User: How can a small protein grip an exposed strand edge, where backbone groups need hydrogen bonds and greasy side chains lie among charged ones? My target is a peptidase A2 domain-containing protein from Rotaria sp. Silwood2.

Target: MKTMIDSGSDDSFISPEALAKISPQPIMHPTNKDFQAMNGTQVVVSGYVILTIAFAKNLSDEIIYVSLQTNIDLLLGQTWIQKHQAILNCKDQCVTIMTGNGPRSIRYIPAYDNNSGDTCQQYNIRLVNDITIKS

Starting minibinder: DNAFVIIRRDKNGNLEVFIIEYPEEEDIDNQIFVFYGPYMTISEEDLEEVVRELRERGFEIELEDEEESQ

A model of the two together, with the target as the first chain:
């Protein structure tokens, strides 16, 4: 599964395919919020879920919108970046967040770039939730 | 199989237990995991017993940063 951290997106998104792997299925909440992709195409959103994300073992609860039109499993947008004071280090190819236990970092694989040369805004961080544990 | 346990205090003073199961070649310090709810929730008084039992089973445990209790 593939995770992207993208300062070009205001909000965070999960694909329906990735969402379907979570058990029990998260409760989806309605939304009237409209979203638009960078190319001007309207993004169809089914609603949002509240998920707990472990970033380098740091847990946080996040509002995640469900989008049918992304080929990324999980996208963490600007609200996540600002909430966690995330710093994108293009030299070391890592993303660092500030936590109560000090800084936590994940190294990323640069996403393929069509022509911008702006690989620092697109990261390919694997979503590692192949097994959802349910009591 | 390896397992890592993260315990987080909720706003009511209870402890939420999350379990990451991973193959041994994975570096979970460099990974993102997604959950819907904890594996289980326990009371504060059970913490020492649960931690002891998990450690005896070989699980590594981290306590998240605590919100100021009460």
């Amino acid at each position: 599964m593939k995770t992207m951290i993208d300062s070009g997106s205001d909000d965070s998104f999960i694909s329906p395919e990735a969402l379907a792997k979570i058990s029990p299925q998260p409760i989806m909440h309605p939304t009237n919020k409209d979203f638009q992709a960078m190319n001007g195409t309207q993004v169809v959103v089914s609603g949002y879920v509240i998920l707990t994300i472990a970033f380098a073992k740091n847990l946080s609860d996040e509002i995640i919108y469900v989008s049918l039109q992304t080929n990324i499993d999980l996208l963490l947008g600007q609200t996540w970046i600002q909430k966690h004071q995330a710093i994108l280090n293009c030299k070391d190819q890592c993303v660092t967040i500030m936590t109560g236990n000090g800084p936590r970092s994940i190294r990323y694989i640069p996403a393929y770039d069509n022509n911008s040369g702006d690989t620092c805004q697109q990261y390919n961080i694997r979503l590692v939730n192949d097994i959802t544990i349910k009591s | 199989d390896n397992a890592f346990v993260i315990i987080r205090r909720d706003k009511n003073g209870n402890l939420e237990v999350f379990i990451i199961e991973y193959p041994e070649e994975e570096d979970i310090d460099n990974q993102i995991f997604v959950f819907y709810g904890p594996y289980m929730t326990i009371s504060e008084e059970d913490l020492e017993e649960v931690v002891r039992e998990l450690r005896e089973r070989g699980f590594e445990i981290e306590l998240e940063d605590e919100e100021e209790s009460q």

Model: Every structure and binding outcome here is computed, not measured. The binder's third strand pairs with the target backbone at Thr52 and Ala54. Nearby, the target offers hydrophobic Phe55, Leu59 and Ile106, and forms salt bridges through Lys57, Asp61, Arg104 and Arg126. Each binder mutant is compared with the reference, the best design so far.

User: What does p.Tyr36Ser do?

Model: Computed binding holds level, so the reference stays. This loop tyrosine lies against target Pro24, Gln25, Pro26 and Leu51 and hydrogen-bonds to the Ile27 backbone. Serine keeps target Pro26 and bonds to the Pro24 backbone, which may offset losing the ring.

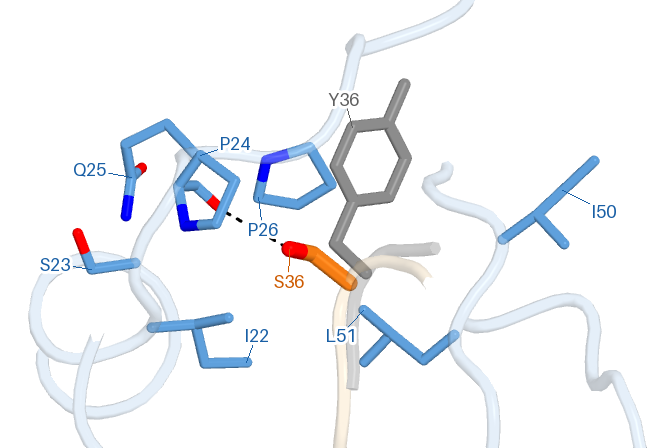
The p.Tyr36Ser site, with the old side chain gray, the new one orange, and target residues including Pro24, Pro26 and Leu51 blue. Here and below, any dashes link polar atoms that lie close in one sampled model; the description keeps to bonds found in a majority of the models.

User: And p.Ile32Tyr + p.Tyr39Asn?

Model: The pair comes out behind in the prediction. On strand three, Tyr32 keeps isoleucine's packing against target Thr3, Phe55, Ile106 and Ile125, adding a hydrogen bond to Thr3. On strand four, Asn39 trades packing on target Ile133 for a bond to the Ile131 backbone. Binder Val34 also loses target Leu127. Either mutation could be responsible.

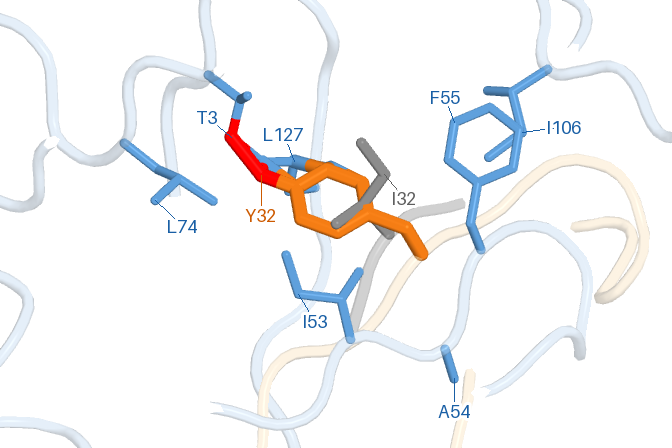
The p.Ile32Tyr site with target Thr3, Phe55 and Ile106.

User: What about p.Ile6Ser + p.Glu64Gln?

Model: This mutant is expected to be a stronger binder and becomes the reference. Ser6, on strand one, gives up target Lys57, and Gln64, on strand five, gives up target Asn58; both still touch target Leu59. New hydrogen bonds join binder Arg8 to target Thr52, and the binder's Leu63 and Asp65 backbones to target Asn101, while strand three loses some packing. The sheet may settle more favorably, but neither mutation can take sole credit.

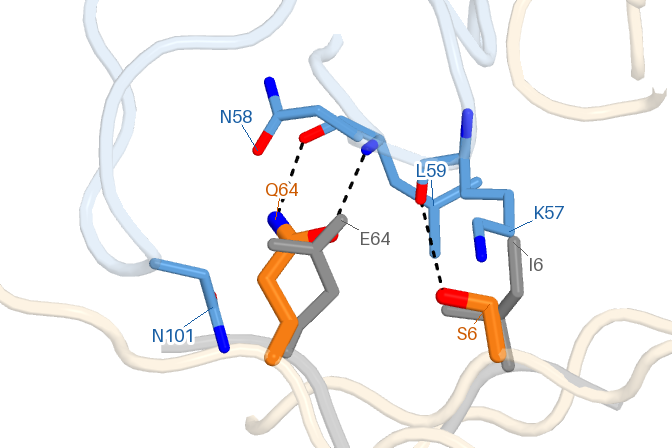
The p.Ile6Ser + p.Glu64Gln sites with target Lys57, Asn58, Leu59 and Asn101.

User: How does p.Phe18Tyr + p.Arg57Ala fare?

Model: It is about as likely to bind, by the model, and is not kept. Tyr18, on strand two, still rests on target Thr52 and Leu59 and adds a hydrogen bond to Thr52, perhaps merely replacing one with water. Binder position 57, in the helix, has no lasting target contact either way.

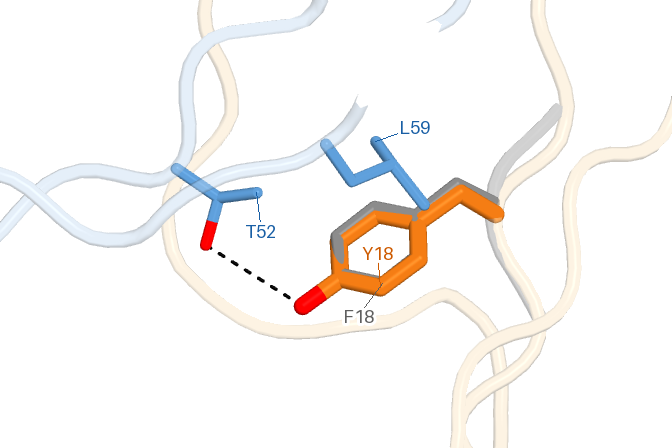
The p.Phe18Tyr site with target Thr52 and Leu59.

User: And p.Ile32Glu + p.Arg57Met?

Model: Computed binding goes down sharply. No reliable bound arrangement emerges, so the new contacts are unknown. Ile32 normally nestles against target Thr3, Phe55 and Ile106, where burying a charge is plausibly costly, though the helix mutation may contribute.

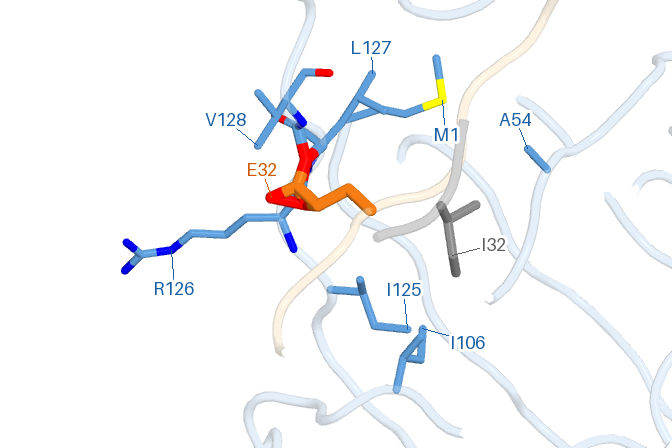
The p.Ile32Glu site with target Ala54, Ile106 and Ile125.

User: What happens with p.Ile20Leu?

Model: It comes out ahead in the prediction and is carried forward. On strand two, isoleucine only grazes target Ala54, whereas leucine packs against target Lys57. Binder Phe33 also gains packing on target Ala54. Moving the branch farther from the backbone probably improves the fit against lysine's hydrocarbon stem.

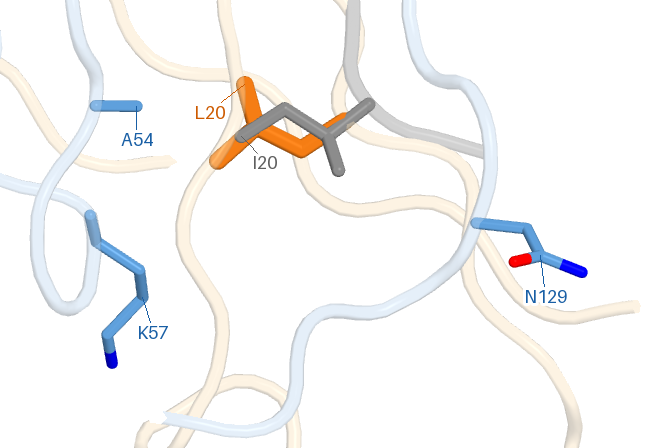
The p.Ile20Leu site with target Ala54 and Lys57.

User: And p.Glu62Lys?

Model: The mutant is far less likely to bind, by the model. Glu62, on strand five, forms a salt bridge with target Arg104, while lysine finds no stable partner. Losing that attraction and bringing like charges together could explain the drop.

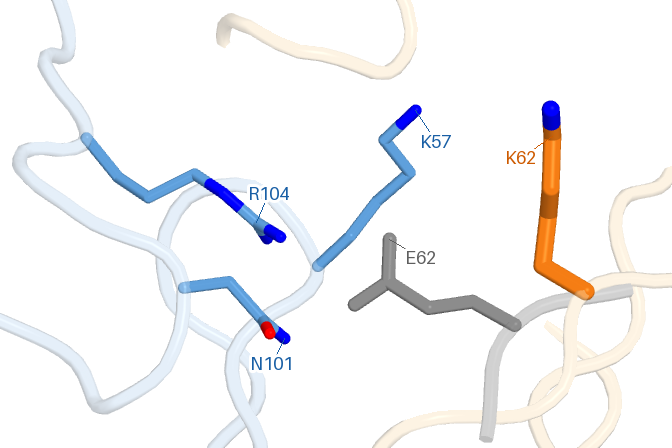
The p.Glu62Lys site with target Lys57, Asn101 and Arg104.

User: What about p.Tyr22Glu?

Model: A weaker binder is expected. Neither residue at this second-strand position touches the target consistently, so the contacts leave the result unexplained.

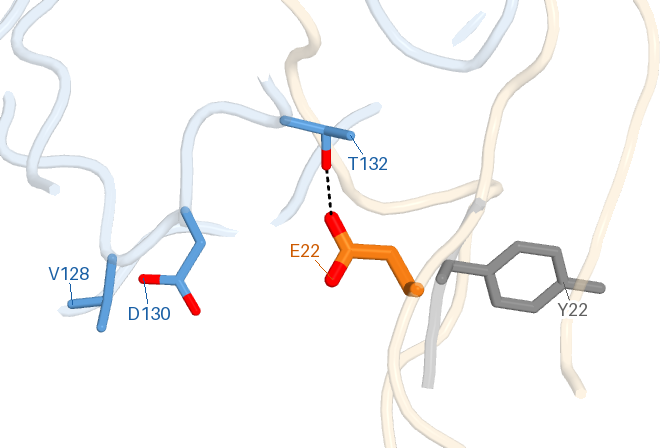
The p.Tyr22Glu site with target Val128, Asp130 and Thr132.

User: How about p.Ile28Pro + p.Ile32Tyr?

Model: Computed binding goes down. Pro28 preserves the loop's contact with target Lys57. Tyr32 hydrogen-bonds to target Thr3 and pairs backbones with Arg126, but exchanges target Ile106 and Leu127 for Ile125. Both mutants carrying Tyr32 fall behind, suggesting that isoleucine fits better, although neither isolates the change.

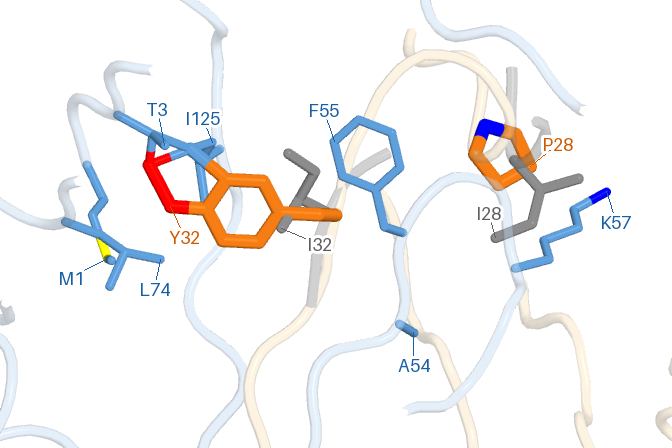
The p.Ile28Pro + p.Ile32Tyr sites with target Thr3, Phe55, Lys57 and Ile125.

User: What does p.Gln31Leu do?

Model: The prediction is essentially a tie, and glutamine stays. This loop residue bonds backbone to backbone with target Ala56, which either side chain allows.

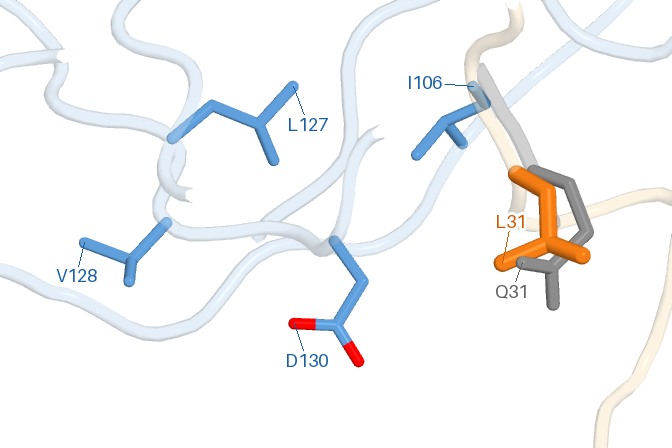
The p.Gln31Leu site with target Ile106, Leu127 and Val128.

User: And p.Glu21Gln + p.Asp65Pro?

Model: Expected binding is much the same, so neither is kept. Position 21, on strand two, goes from brushing target Val128 to brushing Arg126. Loop residue Asp65 has no steady partner, while proline rests on target Gly100 and Asn101. Added contact need not bring a gain.

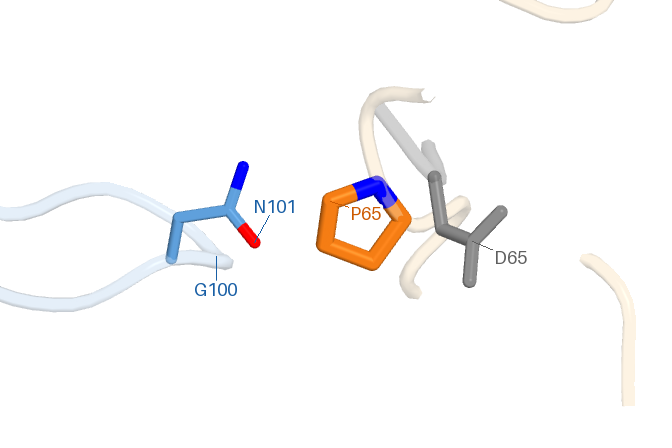
The p.Asp65Pro site with target Gly100 and Asn101.

User: What happens with p.Pro38Asn?

Model: It comes out far behind in the prediction. The loop proline makes no sustained target contact, and asparagine only skims target Ser23, Pro24 and Ile131. Elsewhere, binder Arg8, Leu20 and Phe33 lose packing, despite gains such as a salt bridge from binder Glu60 to target Lys57. Proline's rigidity may help position the sheet.

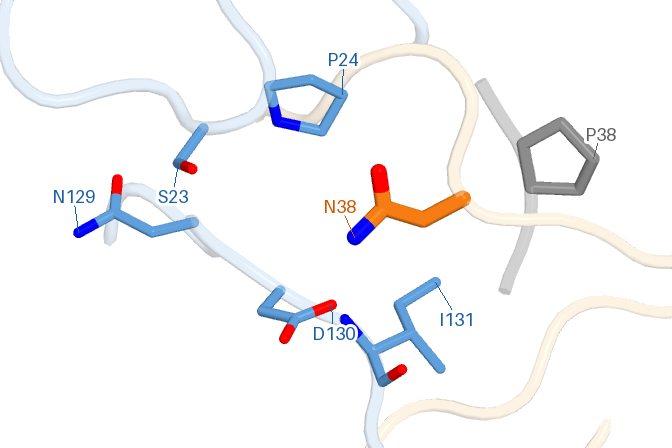
The p.Pro38Asn site with target Ser23, Pro24 and Ile131.

User: And p.Glu62Tyr?

Model: This is expected to be a much weaker binder. Tyrosine lies against target Lys57, Asn101 and Arg104 and hydrogen-bonds to Asn101, but the salt bridge disappears. Binder Ile32 gains backbone bonds, while Gln31 loses its own and Leu20 leaves target Lys57. Taken with the lysine mutant, this points to the negative charge as what matters.

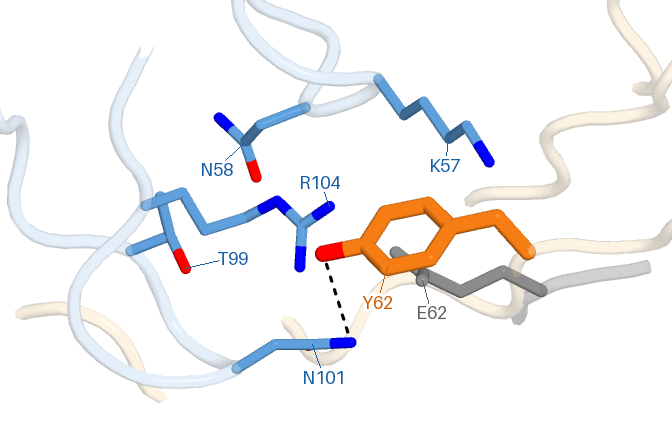
The p.Glu62Tyr site with target Lys57, Asn101 and Arg104.

User: How does p.Phe33Glu fare?

Model: Computed binding hardly moves, and the reference stands. This third-strand position keeps its backbone bond to target Ala54 but stops packing there. Binder Leu20 picks up that contact, possibly compensating.

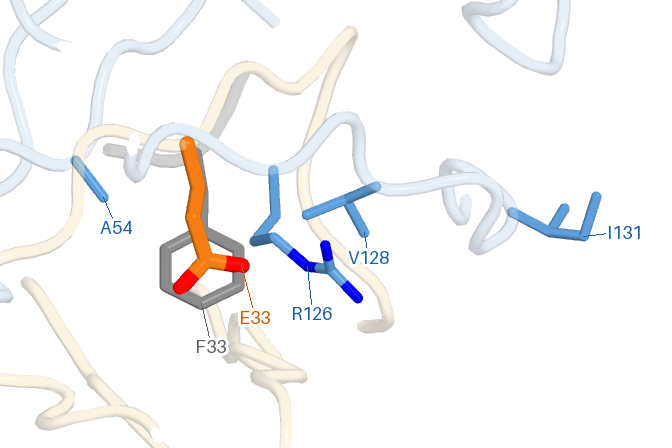
The p.Phe33Glu site with target Ala54, Arg126 and Val128.

User: What about p.Phe33Ile + p.Tyr39His?

Model: By the model, binding is far less likely. Ile33 also keeps the backbone bond to target Ala54 without the packing, and position 39 shifts its faint contact from target Lys134 to Ser135. Binder Asp29 gains packing on target Lys57, but Leu20 loses it, and binder Ile32 loses target Ile106. Since glutamate is tolerated at 33, the missing ring alone seems an insufficient cause; the two mutations cannot be separated.

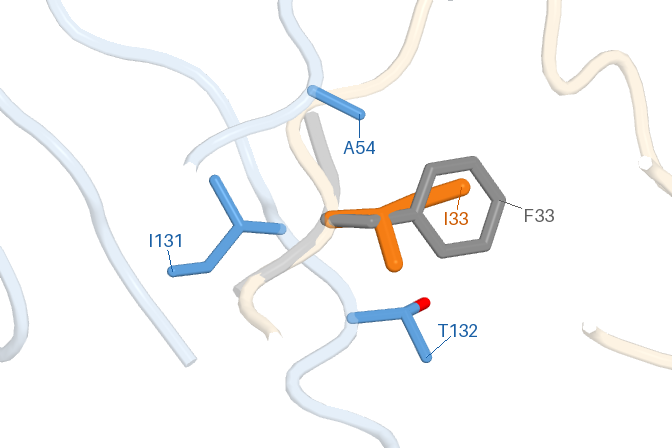
The p.Phe33Ile site with target Ala54, Ile131 and Thr132.

User: And p.Glu26Ser?

Model: It draws level in the prediction and is not adopted. This loop glutamate bridges to target Arg126 in the starting design but scarcely reaches it in the reference, so serine, with no regular contact, probably sacrifices little.

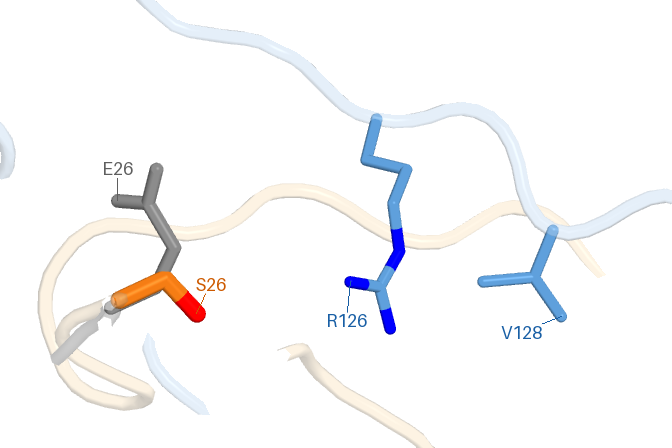
The p.Glu26Ser site with target Arg126 and Val128.

User: Which design is best overall?

Model: The one carrying p.Ile6Ser + p.Ile20Leu + p.Glu64Gln. It is expected to bind more strongly than the start, and its interface is predicted with confidence.

Final sequence: DNAFVSIRRDKNGNLEVFILEYPEEEDIDNQIFVFYGPYMTISEEDLEEVVRELRERGFEIELQDEEESQ

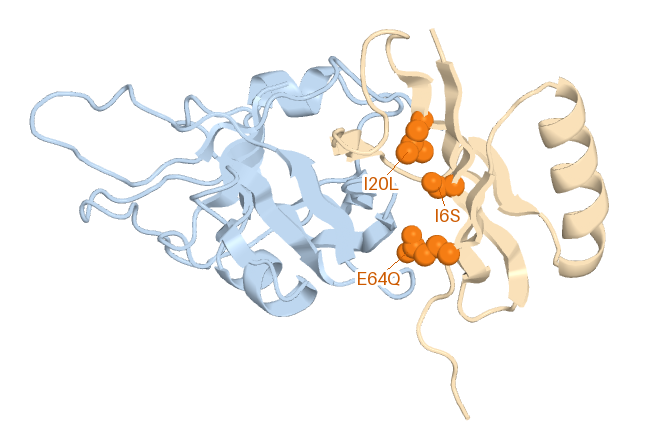
The whole final complex, with the target pale blue, the binder pale orange, and side chains that differ from the start as orange spheres.

User: So what does this target want from a binder?

Model: The predictions favor backbone pairing from binder positions 31, 33 and 35 to target Ala56, Ala54 and Thr52. Around it, they favor an aliphatic Ile32 against target Phe55 and Ile106, leucine at 20 against target Lys57, and an acidic residue at 62 facing target Arg104. Binder Ser6 and Gln64, favored as a pair, join Arg8 and Phe18 around target Leu59.

Binder positions 26, 31, 33 and 36 each tolerate the single mutation tried. The predictions argue against removing the charge at 62 and, less directly, against a charge or bulky ring at 32 or changing 33 and 39 together. They also favor keeping binder Pro38 and Tyr22, even though neither holds the target directly.